The target is an archaeal 2-polyprenyl-6-hydroxyphenol methylase.

Target sequence: MAEKIIDYKKPYYKGFFGQHPTEKLIIENVRQGPVLDVGCGLGRLLFVLKDKFEVEGFDPSKYAIRIAKKKGINVKVSTIKTFNPRRKYKTILMTGVIAHIYNLKKDFKKVISWLDDDGEIILTIPNASSPFIKRHETHIYFPKFFEFRKFIKENNLKIKKCVGAGRLKYLPYLAQHTFYILKKKKD

Starting nanobody, numbered sequentially along the chain: QVQLQESGGGLVQAGGSLRLSCAASGSNSSLIWMGWYRQAPGKEREQVAGILSDGTTYYADSVKGRFTISRDNDTVYLQMNSLKPEDTAVYYCAALYRRPGNPYGGDLYWGQGTQVTVSS

Structure prediction before any mutation:
């Protein structure tokens, strides 16, 4: 299994429509399309973004994709392993996804291969360095703040922006979730 | 009512040193973290250094080896050596307190800022 399948019916996920605290931060920072949402879930971000950008998304949950398709969003049931686009993207979203990937090293490289040379990855990740975080049972990859920054460097990416999601915007290394905008390094 | 009082800013020539201090007062809550930020004109505010209550420190890459953060109770210090014109900014002290009765909540408080100017 390439990724942990999220049960979007569970109470933890029930409020994702209109209540996610990082959604506004993500939407405000998408500046160019086409946009790919990796692990798009119920399609909440894509539904907002489709008014300004060409959007596409995938999620391994058949349930989530069925709901997202009813909203007229260009999404399909897939995993990172099985998704084979014939195009590059200017923005790739991986919000709330990285912590659920079993083979992150391989799969993250595959996602990077879909990124246009001048494109950006926008992601969020729960932060094990935070004194305020509760580890959720679905968190397979749960790095400390600097462990994740080392992982970013190992993948030849540079950090364009790093902030804490929510109330600790200016103290990302202690925030419950961290927000990143990443670009490919160029020499 | 948390109050942060910064001191130690000023004008210094490149290669010189300054020592900033910041005293925090007015809270009955546990102090979790103190640190320093800076903001130059036209740039975003960036973290310079921080120190947790257990003594663990963080430094921005641009200041590692030149700046040292230390703490004595509710007072934090930033020793800035080998200063460069690029270090010119308003420096802000910040303190993170645990919210009373909520182990999952914290409040970040800010000082008024102190100007550091490094001339060539």
């Amino acid at each position: 299994m390439a990724e942990k399948i999220i049960d979007y019916k569970k109470p933890y996920y029930k409020g994702f429509f209109g209540q996610h605290p990082t959604e506004k931060l993500i939407i405000e920072n998408v500046r160019q399309g086409p946009v790919l949402d990796v692990g798009c879930g119920l399609g909440r971000l894509l539904f907002v973004l489709k008014d300004k950008f060409e959007v596409e998304g995938f999620d391994p949950s058949k349930y989530a994709i069925r709901i997202a398709k009813k909203k007229g969003i260009n999404v399909k049931v897939s995993t990172i392993k099985t998704f084979n686009p014939r195009r590059k993207y200017k923005t790739i979203l991986m919000t709330g996804v990285i912590a659920h990937i079993y083979n992150l090293k391989k799969d993250f490289k595959k996602v990077i291969s879909w990124l246009d040379d001048d494109g950006e990855i926008i992601l969020t990740i729960p932060n094990a360095s935070s004194p305020f975080i509760k580890r959720h049972e679905t968190h397979i990859y749960f790095p400390k703040f600097f462990e994740f920054r080392k992982f970013i460097k190992e993948n030849n990416l540079k950090i364009k922006k790093c902030v804490g999601a929510g109330r600790l915007k200016y103290l990302p290394y202690l925030a419950q979730h961290t927000f990143y905008i990443l670009k490919k390094k160029k020499d | 009512q948390v109050q942060l009082q910064e001191s130690g800013g000023g004008l210094v020539q490149a290669g010189g040193s300054l020592r900033l201090s910041c005293a925090a007062s007015g809270s009955n809550s546990s102090l979790i973290w103190m640190g320093w930020y800076r903001q130059a004109p036209g740039k975003e505010r960036e973290q310079v250094a921080g120190i947790l209550s257990d003594g663990t420190t963080y430094y921005a890459d641009s200041v590692k080896g030149r700046f040292t953060i230390s703490r004595d109770n509710d007072t934090v210090y930033l020793q800035m050596n080998s200063l460069k014109p690029e270090d010119t900014a308003v420096y802000y002290c910040a303190a993170l307190y645990r919210r009373p009765g909520n182990p999952y909540g914290g409040d970040l408080y800010w000082g008024q800022g102190t100007q550091v100017t490094v001339s060539s």

All structures and binding effects here are computed estimates, which only experiments could confirm.

## Step 1: Two glycines in CDR3

Problem: The binder's Gly105 and Gly106 only graze target Phe132, and Gly106 also brushes target Arg167. What does Gly105Ser + Gly106Pro do?

Solution: The design is predicted to bind more tightly and becomes the running best. Ser105 hydrogen-bonds to target Arg167, as does the backbone of Pro106, which rests against target Phe132, Arg167 and Leu168. Binder Trp110 loses contact with target Tyr170. The new contacts and a stiffer loop may both help, though neither mutation is tested alone.

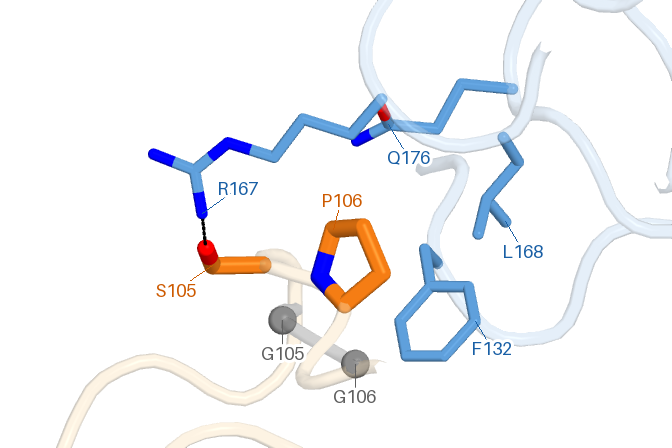
Gly105Ser + Gly106Pro, with old side chains in gray, new ones in orange, and target Phe132, Arg167, Leu168 and Gln176 in blue. In every panel, a dashed line is a polar contact in that particular model; the discussion ignores those that don't recur across predictions.

## Step 2: Asparagine at 101

Problem: Binder Gly101, also in CDR3, has no lasting contact with the target. Does Gly101Asn matter?

Solution: Predicted binding is about the same, so the running best stays. Asn101 makes no steady contact either, which probably explains the result, although some contacts shift elsewhere.

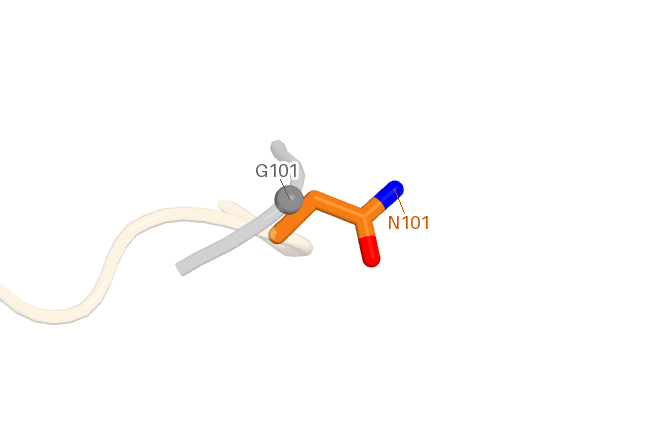
Gly101Asn, with no target residue near enough to draw.

## Step 3: Three neighbors in CDR3

Problem: Binder Pro103 skims target Pro131 and Phe132. Tyr104 lies against target Phe132 and Lys134 and hydrogen-bonds through its backbone to target Gln176, while Ser105 bonds to target Arg167. How does Pro103Tyr + Tyr104Glu + Ser105Glu fare?

Solution: It is predicted to bind more tightly, and all three mutations carry forward. Tyr103 and Glu104 touch the target only lightly, but Glu105 nestles against target Arg167, Leu168 and Gln176, hydrogen-bonding to the backbones of Arg167 and Gln176. Among other shifts, binder Asp107 gains a salt bridge to target Arg167. Glutamate's reach to the target backbone from position 105 is a plausible cause, but it is not isolated.

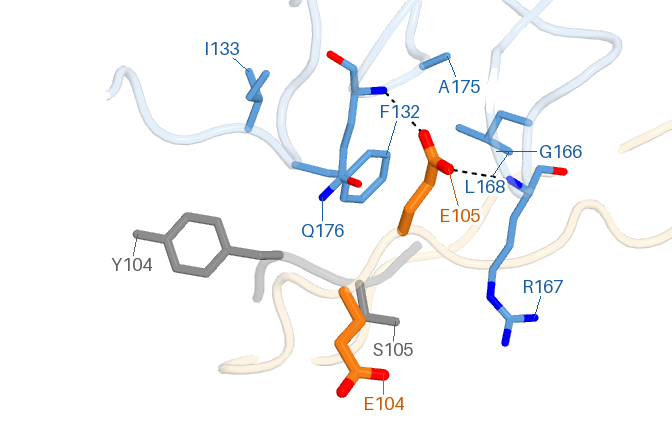
Tyr104Glu + Ser105Glu near target Phe132, Arg167, Leu168 and Gln176.

## Step 4: CDR1 and position 105

Problem: In CDR1, Ile32 contacts target Phe132, and Trp33 contacts target Leu171 and Leu174. Binder Glu105 bonds to the target backbone. What follows from Ile32Leu + Trp33Met + Glu105Val?

Solution: The variant is predicted to bind much more weakly and is dropped. Leu32 still meets target Phe132, but Met33 keeps only target Leu171. Val105 stays against the target and bonds to its Arg167 through the binder backbone, yet valine's side chain cannot form glutamate's hydrogen bonds. The losses at 33 and 105 could both contribute.

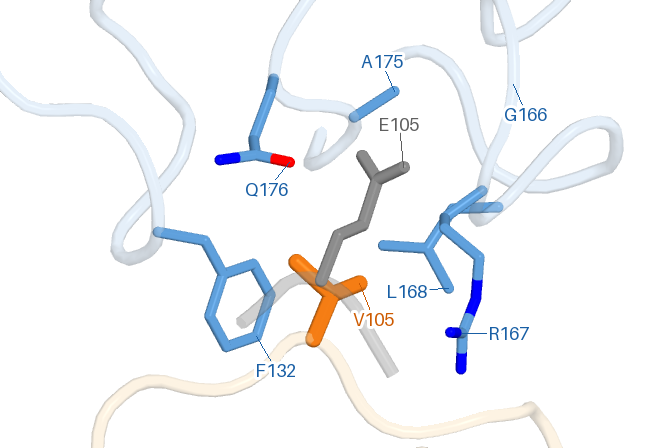
Glu105Val beside target Phe132, Arg167, Leu168 and Gln176.

## Step 5: Positions 107 and 108

Problem: Binder Asp107 forms a salt bridge with target Arg167, and Leu108 sits against target Leu168 and Leu171. What happens with Asp107Glu + Leu108Tyr?

Solution: This pair is predicted to bind far more weakly and is left behind. No reliable bound arrangement emerges, so contacts cannot explain the result. Both side chains grow, making crowding one possibility.

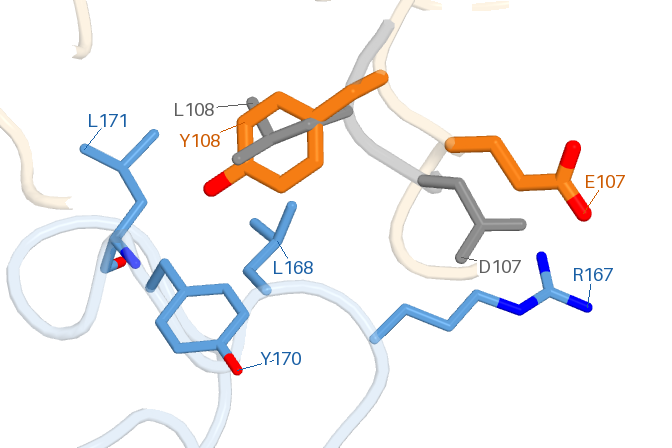
Asp107Glu + Leu108Tyr with target Arg167, Leu168, Tyr170 and Leu171.

## Step 6: Charge at 106 and 107

Problem: Binder Pro106 leans on target Phe132, next to the salt bridge from binder Asp107. What is the effect of Pro106Arg + Asp107Ser?

Solution: The running best stands, as the mutant is predicted to bind much more weakly. Its placement is too uncertain to read contacts from. Removing an acid and adding a positive charge near target Arg167 may be unfavorable, as may losing proline's rigidity.

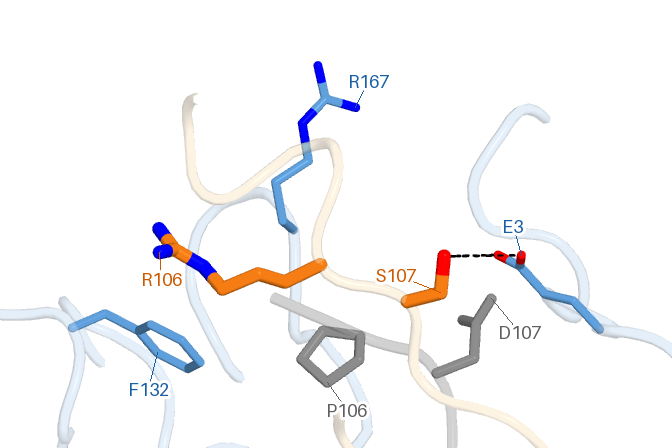
Pro106Arg + Asp107Ser with target Glu3, Phe132 and Arg167.

## Step 7: Glycine at 105 and 106

Problem: Binder Glu105 bonds to the backbone of target Arg167 and Gln176, while Pro106 meets target Phe132. Where does Glu105Gly + Pro106Gly lead?

Solution: With the starting glycines restored, the design is predicted to bind far more weakly and is discarded. It has no trustworthy position on the target. Glycine presumably both removes the side-chain contacts and loosens the loop.

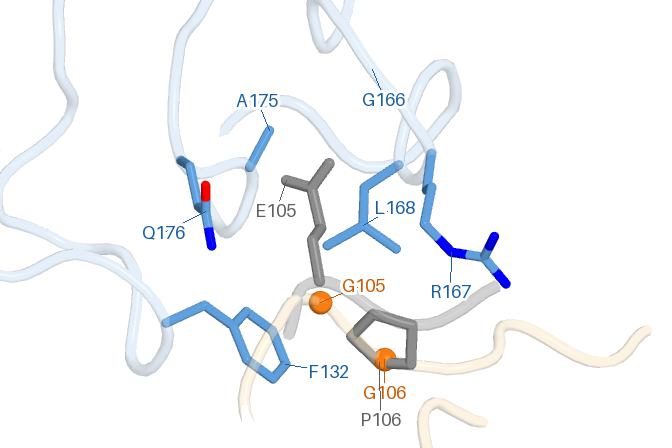
Glu105Gly + Pro106Gly with target Phe132, Arg167, Leu168 and Gln176.

## Step 8: Tyrosine at 104

Problem: Binder Glu104 only brushes target Phe132. What does the reversal Glu104Tyr do?

Solution: It is predicted to bind about as tightly, and Glu104 stays. The tyrosine also just grazes target Phe132. This suggests that the gain in step 3 comes from position 103, position 105 or both.

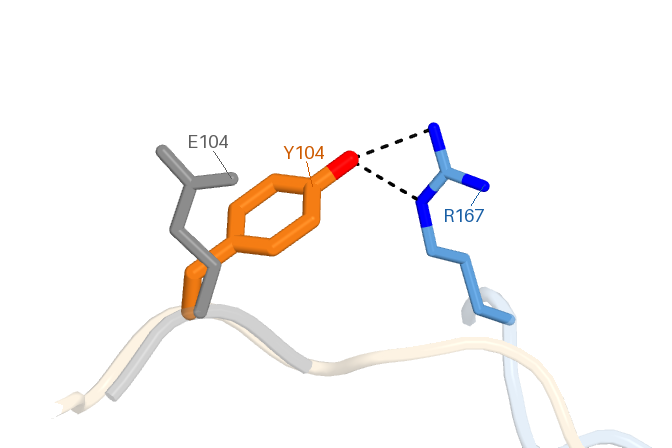
Glu104Tyr near target Arg167.

## Step 9: Positions 33 and 98

Problem: Binder Trp33 covers target Leu171 and Leu174, and Arg98 in CDR3 scarcely reaches target Pro131. How does Trp33Tyr + Arg98Ile compare?

Solution: Predicted binding hardly changes, and neither mutation is kept. Tyr33 retains only target Leu171, while Ile98 settles against target Pro131 and Phe132. Binder Leu96 picks up target Leu171, but binder Ile32 leaves target Phe132. These hydrophobic gains and losses may cancel.

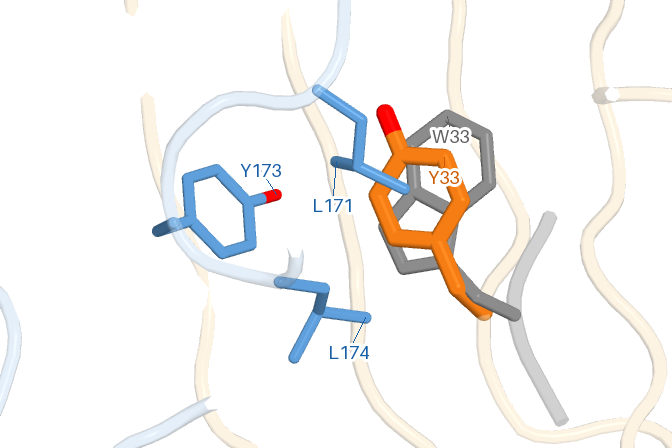
Trp33Tyr with target Leu171, Tyr173 and Leu174.

## Step 10: Tryptophan at 96

Problem: Leu96, at the base of CDR3, fits against target Phe132 and Leu168. What does the larger side chain of Leu96Trp bring?

Solution: This single mutant is predicted to bind much more weakly, so Leu96 remains. There is no dependable complex to inspect, but the rigid double ring is probably too bulky for the space leucine fills.

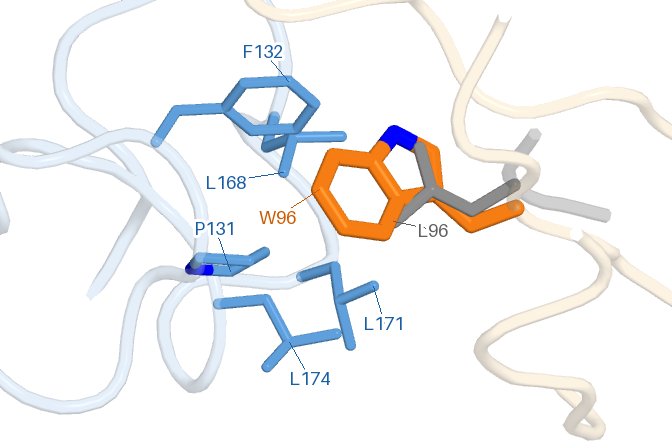
Leu96Trp among target Pro131, Phe132, Leu168, Leu171 and Leu174.

## Step 11: Phenylalanine at 33

Problem: Binder Trp33 still rests on target Leu171 and Leu174. What does the smaller side chain of Trp33Phe bring?

Solution: The design is predicted to bind more tightly and takes over as the running best. Phe33 keeps both leucines and adds target Tyr173. Elsewhere, binder Asp107 packs against target Arg167, and binder Leu108 lets go of target Leu168. A compact, wholly nonpolar ring seems to suit this hydrophobic patch.

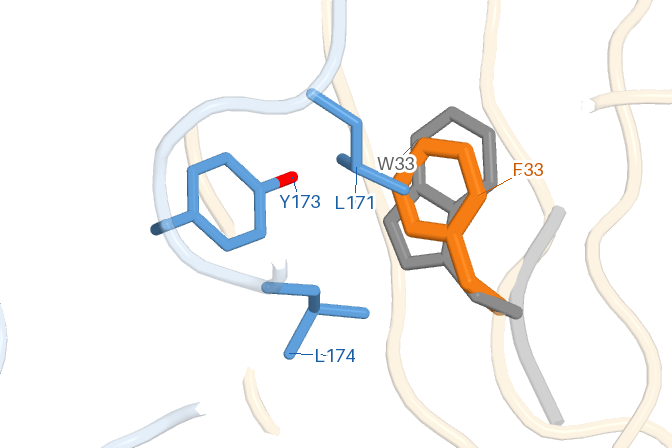
Trp33Phe with target Leu171, Tyr173 and Leu174.

## Step 12: Positions 33, 96 and 103

Problem: Binder Phe33 contacts target Leu171, Tyr173 and Leu174, and Leu96 contacts target Phe132 and Leu168. Binder Tyr103 now lies against target Lys134, its backbone bonded to target Gln176. What comes of Phe33Leu + Leu96Phe + Tyr103Gly?

Solution: The combination is predicted to bind far more weakly and is not adopted. It cannot be placed reliably on the target, and with three contact residues changed together, the cause remains open.

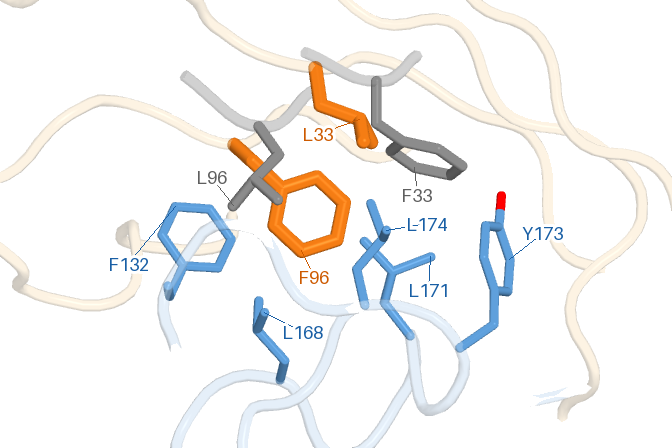
Phe33Leu + Leu96Phe with target Phe132, Leu168, Leu171, Tyr173 and Leu174.

## Step 13: Neutral polar residues at 105 and 106

Problem: Binder Glu105 engages target Arg167, Leu168 and Gln176, and Pro106 touches target Phe132. How does Glu105Thr + Pro106Asn turn out?

Solution: It is predicted to bind much more weakly, leaving the running best unchanged. Asn106 still touches target Phe132, but Thr105 has no persistent contact. Threonine is probably too short to replace glutamate, and losing the proline may add to the cost.

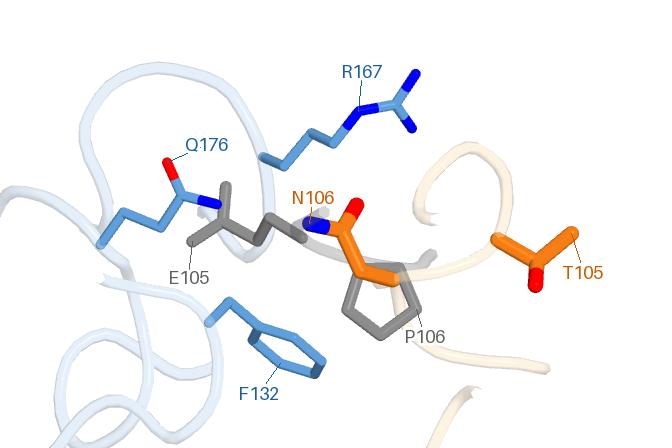
Glu105Thr + Pro106Asn near target Phe132, Arg167 and Gln176, with the old binder overlaid on the new pose.

## Step 14: Three sites along CDR3

Problem: Binder Leu96 meets target Phe132 and Leu168, Asn102 has no stable partner, and Asp107 pairs with target Arg167. What does Leu96Ser + Asn102Val + Asp107Gln do?

Solution: Predicted to bind far more weakly, this variant is set aside. Ser96 merely skims target Leu168, Val102 still has no partner, and Gln107 trades the salt bridge for a hydrogen bond. Binder Arg45 and Gln47 also lose target Tyr170 and Tyr173, respectively. Lost hydrophobic packing at 96 and lost charge at 107 are both plausible causes.

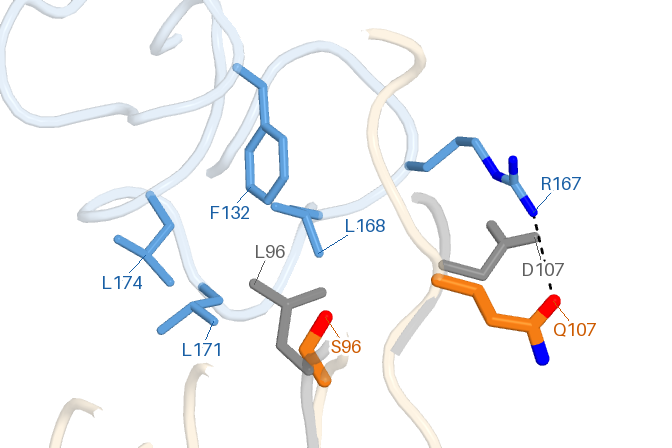
Leu96Ser + Asp107Gln with target Phe132, Arg167, Leu168, Leu171 and Leu174.

## Step 15: Positions 58, 96 and 103

Problem: Tyr58 in CDR2 rests on target Phe146 and Tyr173, Leu96 on target Phe132 and Leu168, and Tyr103 on target Lys134. What about Tyr58Phe + Leu96Phe + Tyr103Gln?

Solution: The design is predicted to bind more weakly and is not kept. Phe58 holds the same partners, but Phe96 leaves target Phe132 and lies against target Leu168, Tyr170 and Leu171. Gln103 loses target Lys134 and the bond to target Gln176, and binder Glu105 loses its hydrogen bonds to target Arg167. The mutations at 96 and 103 thus look the likelier causes.

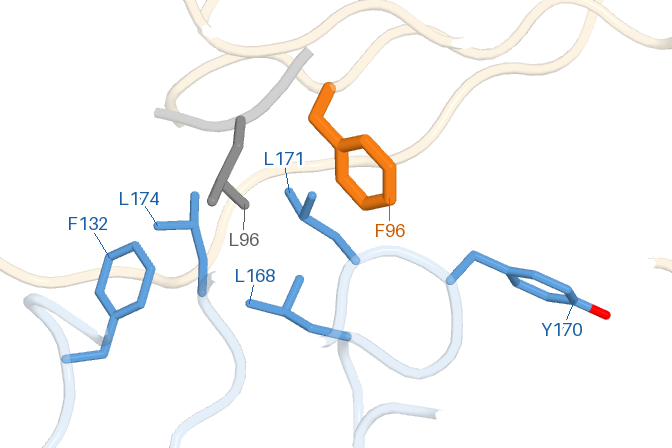
Leu96Phe among target Phe132, Leu168, Tyr170, Leu171 and Leu174.

## Step 16: Positions 102 and 107

Problem: Binder Asn102 makes no lasting contact, while Asp107 presses against target Arg167 in a salt bridge. What results from Asn102Arg + Asp107Glu?

Solution: The variant is predicted to bind about equally well, so the running best holds. Arg102 finds no steady partner, and Glu107 touches target Arg167 without the salt bridge. A nearby negative charge may be enough, which would point to Leu108Tyr as the larger problem in step 5.

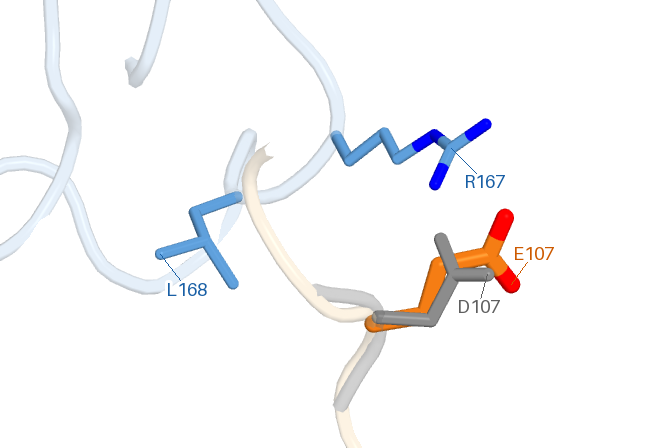
Asp107Glu beside target Arg167 and Leu168.

## What the predictions favor

The best design overall comes from step 11. It differs from the start by Trp33Phe + Pro103Tyr + Tyr104Glu + Gly105Glu + Gly106Pro and is predicted to bind much more tightly, with a confidently modelled interface.

Final sequence: QVQLQESGGGLVQAGGSLRLSCAASGSNSSLIFMGWYRQAPGKEREQVAGILSDGTTYYADSVKGRFTISRDNDTVYLQMNSLKPEDTAVYYCAALYRRPGNYEEPDLYWGQGTQVTVSS

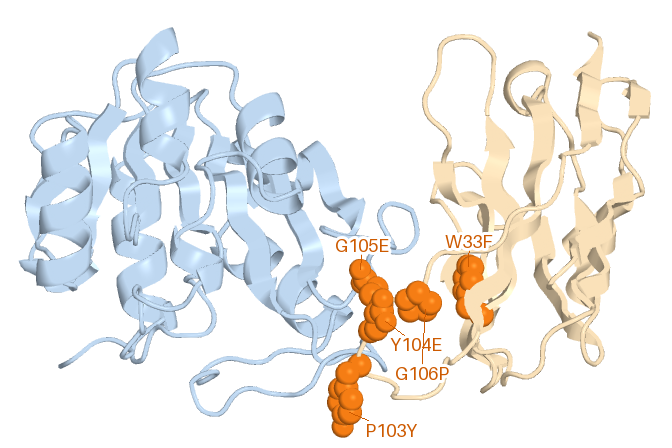
The final complex, with the target in pale blue, the binder in pale orange and the side chains that differ from the start as orange spheres.

The predictions favor well-sized hydrophobic side chains against the target's loops: phenylalanine at binder position 33 for target Leu171, Tyr173 and Leu174, and leucine at 96 for target Phe132 and Leu168. Binder Ile32, Leu52, Tyr58 and Leu108 extend this surface. In the unmutated framework, Tyr37, Arg45 and Trp110 meet target Tyr170, and Gln47 meets target Tyr173.

Around target Arg167 and Gln176, they favor a binder glutamate at 105 to reach the target backbone, proline at 106 and an acid at 107, with Tyr103 against target Lys134. These preferences rest on combined mutations. Binder positions 101, 102 and 104 appear more tolerant.

The predictions argue most directly against tryptophan at 96. With less certainty, they also disfavor phenylalanine or serine there, short side chains at 105, replacing Pro106, a neutral residue at 107 and tyrosine at 108.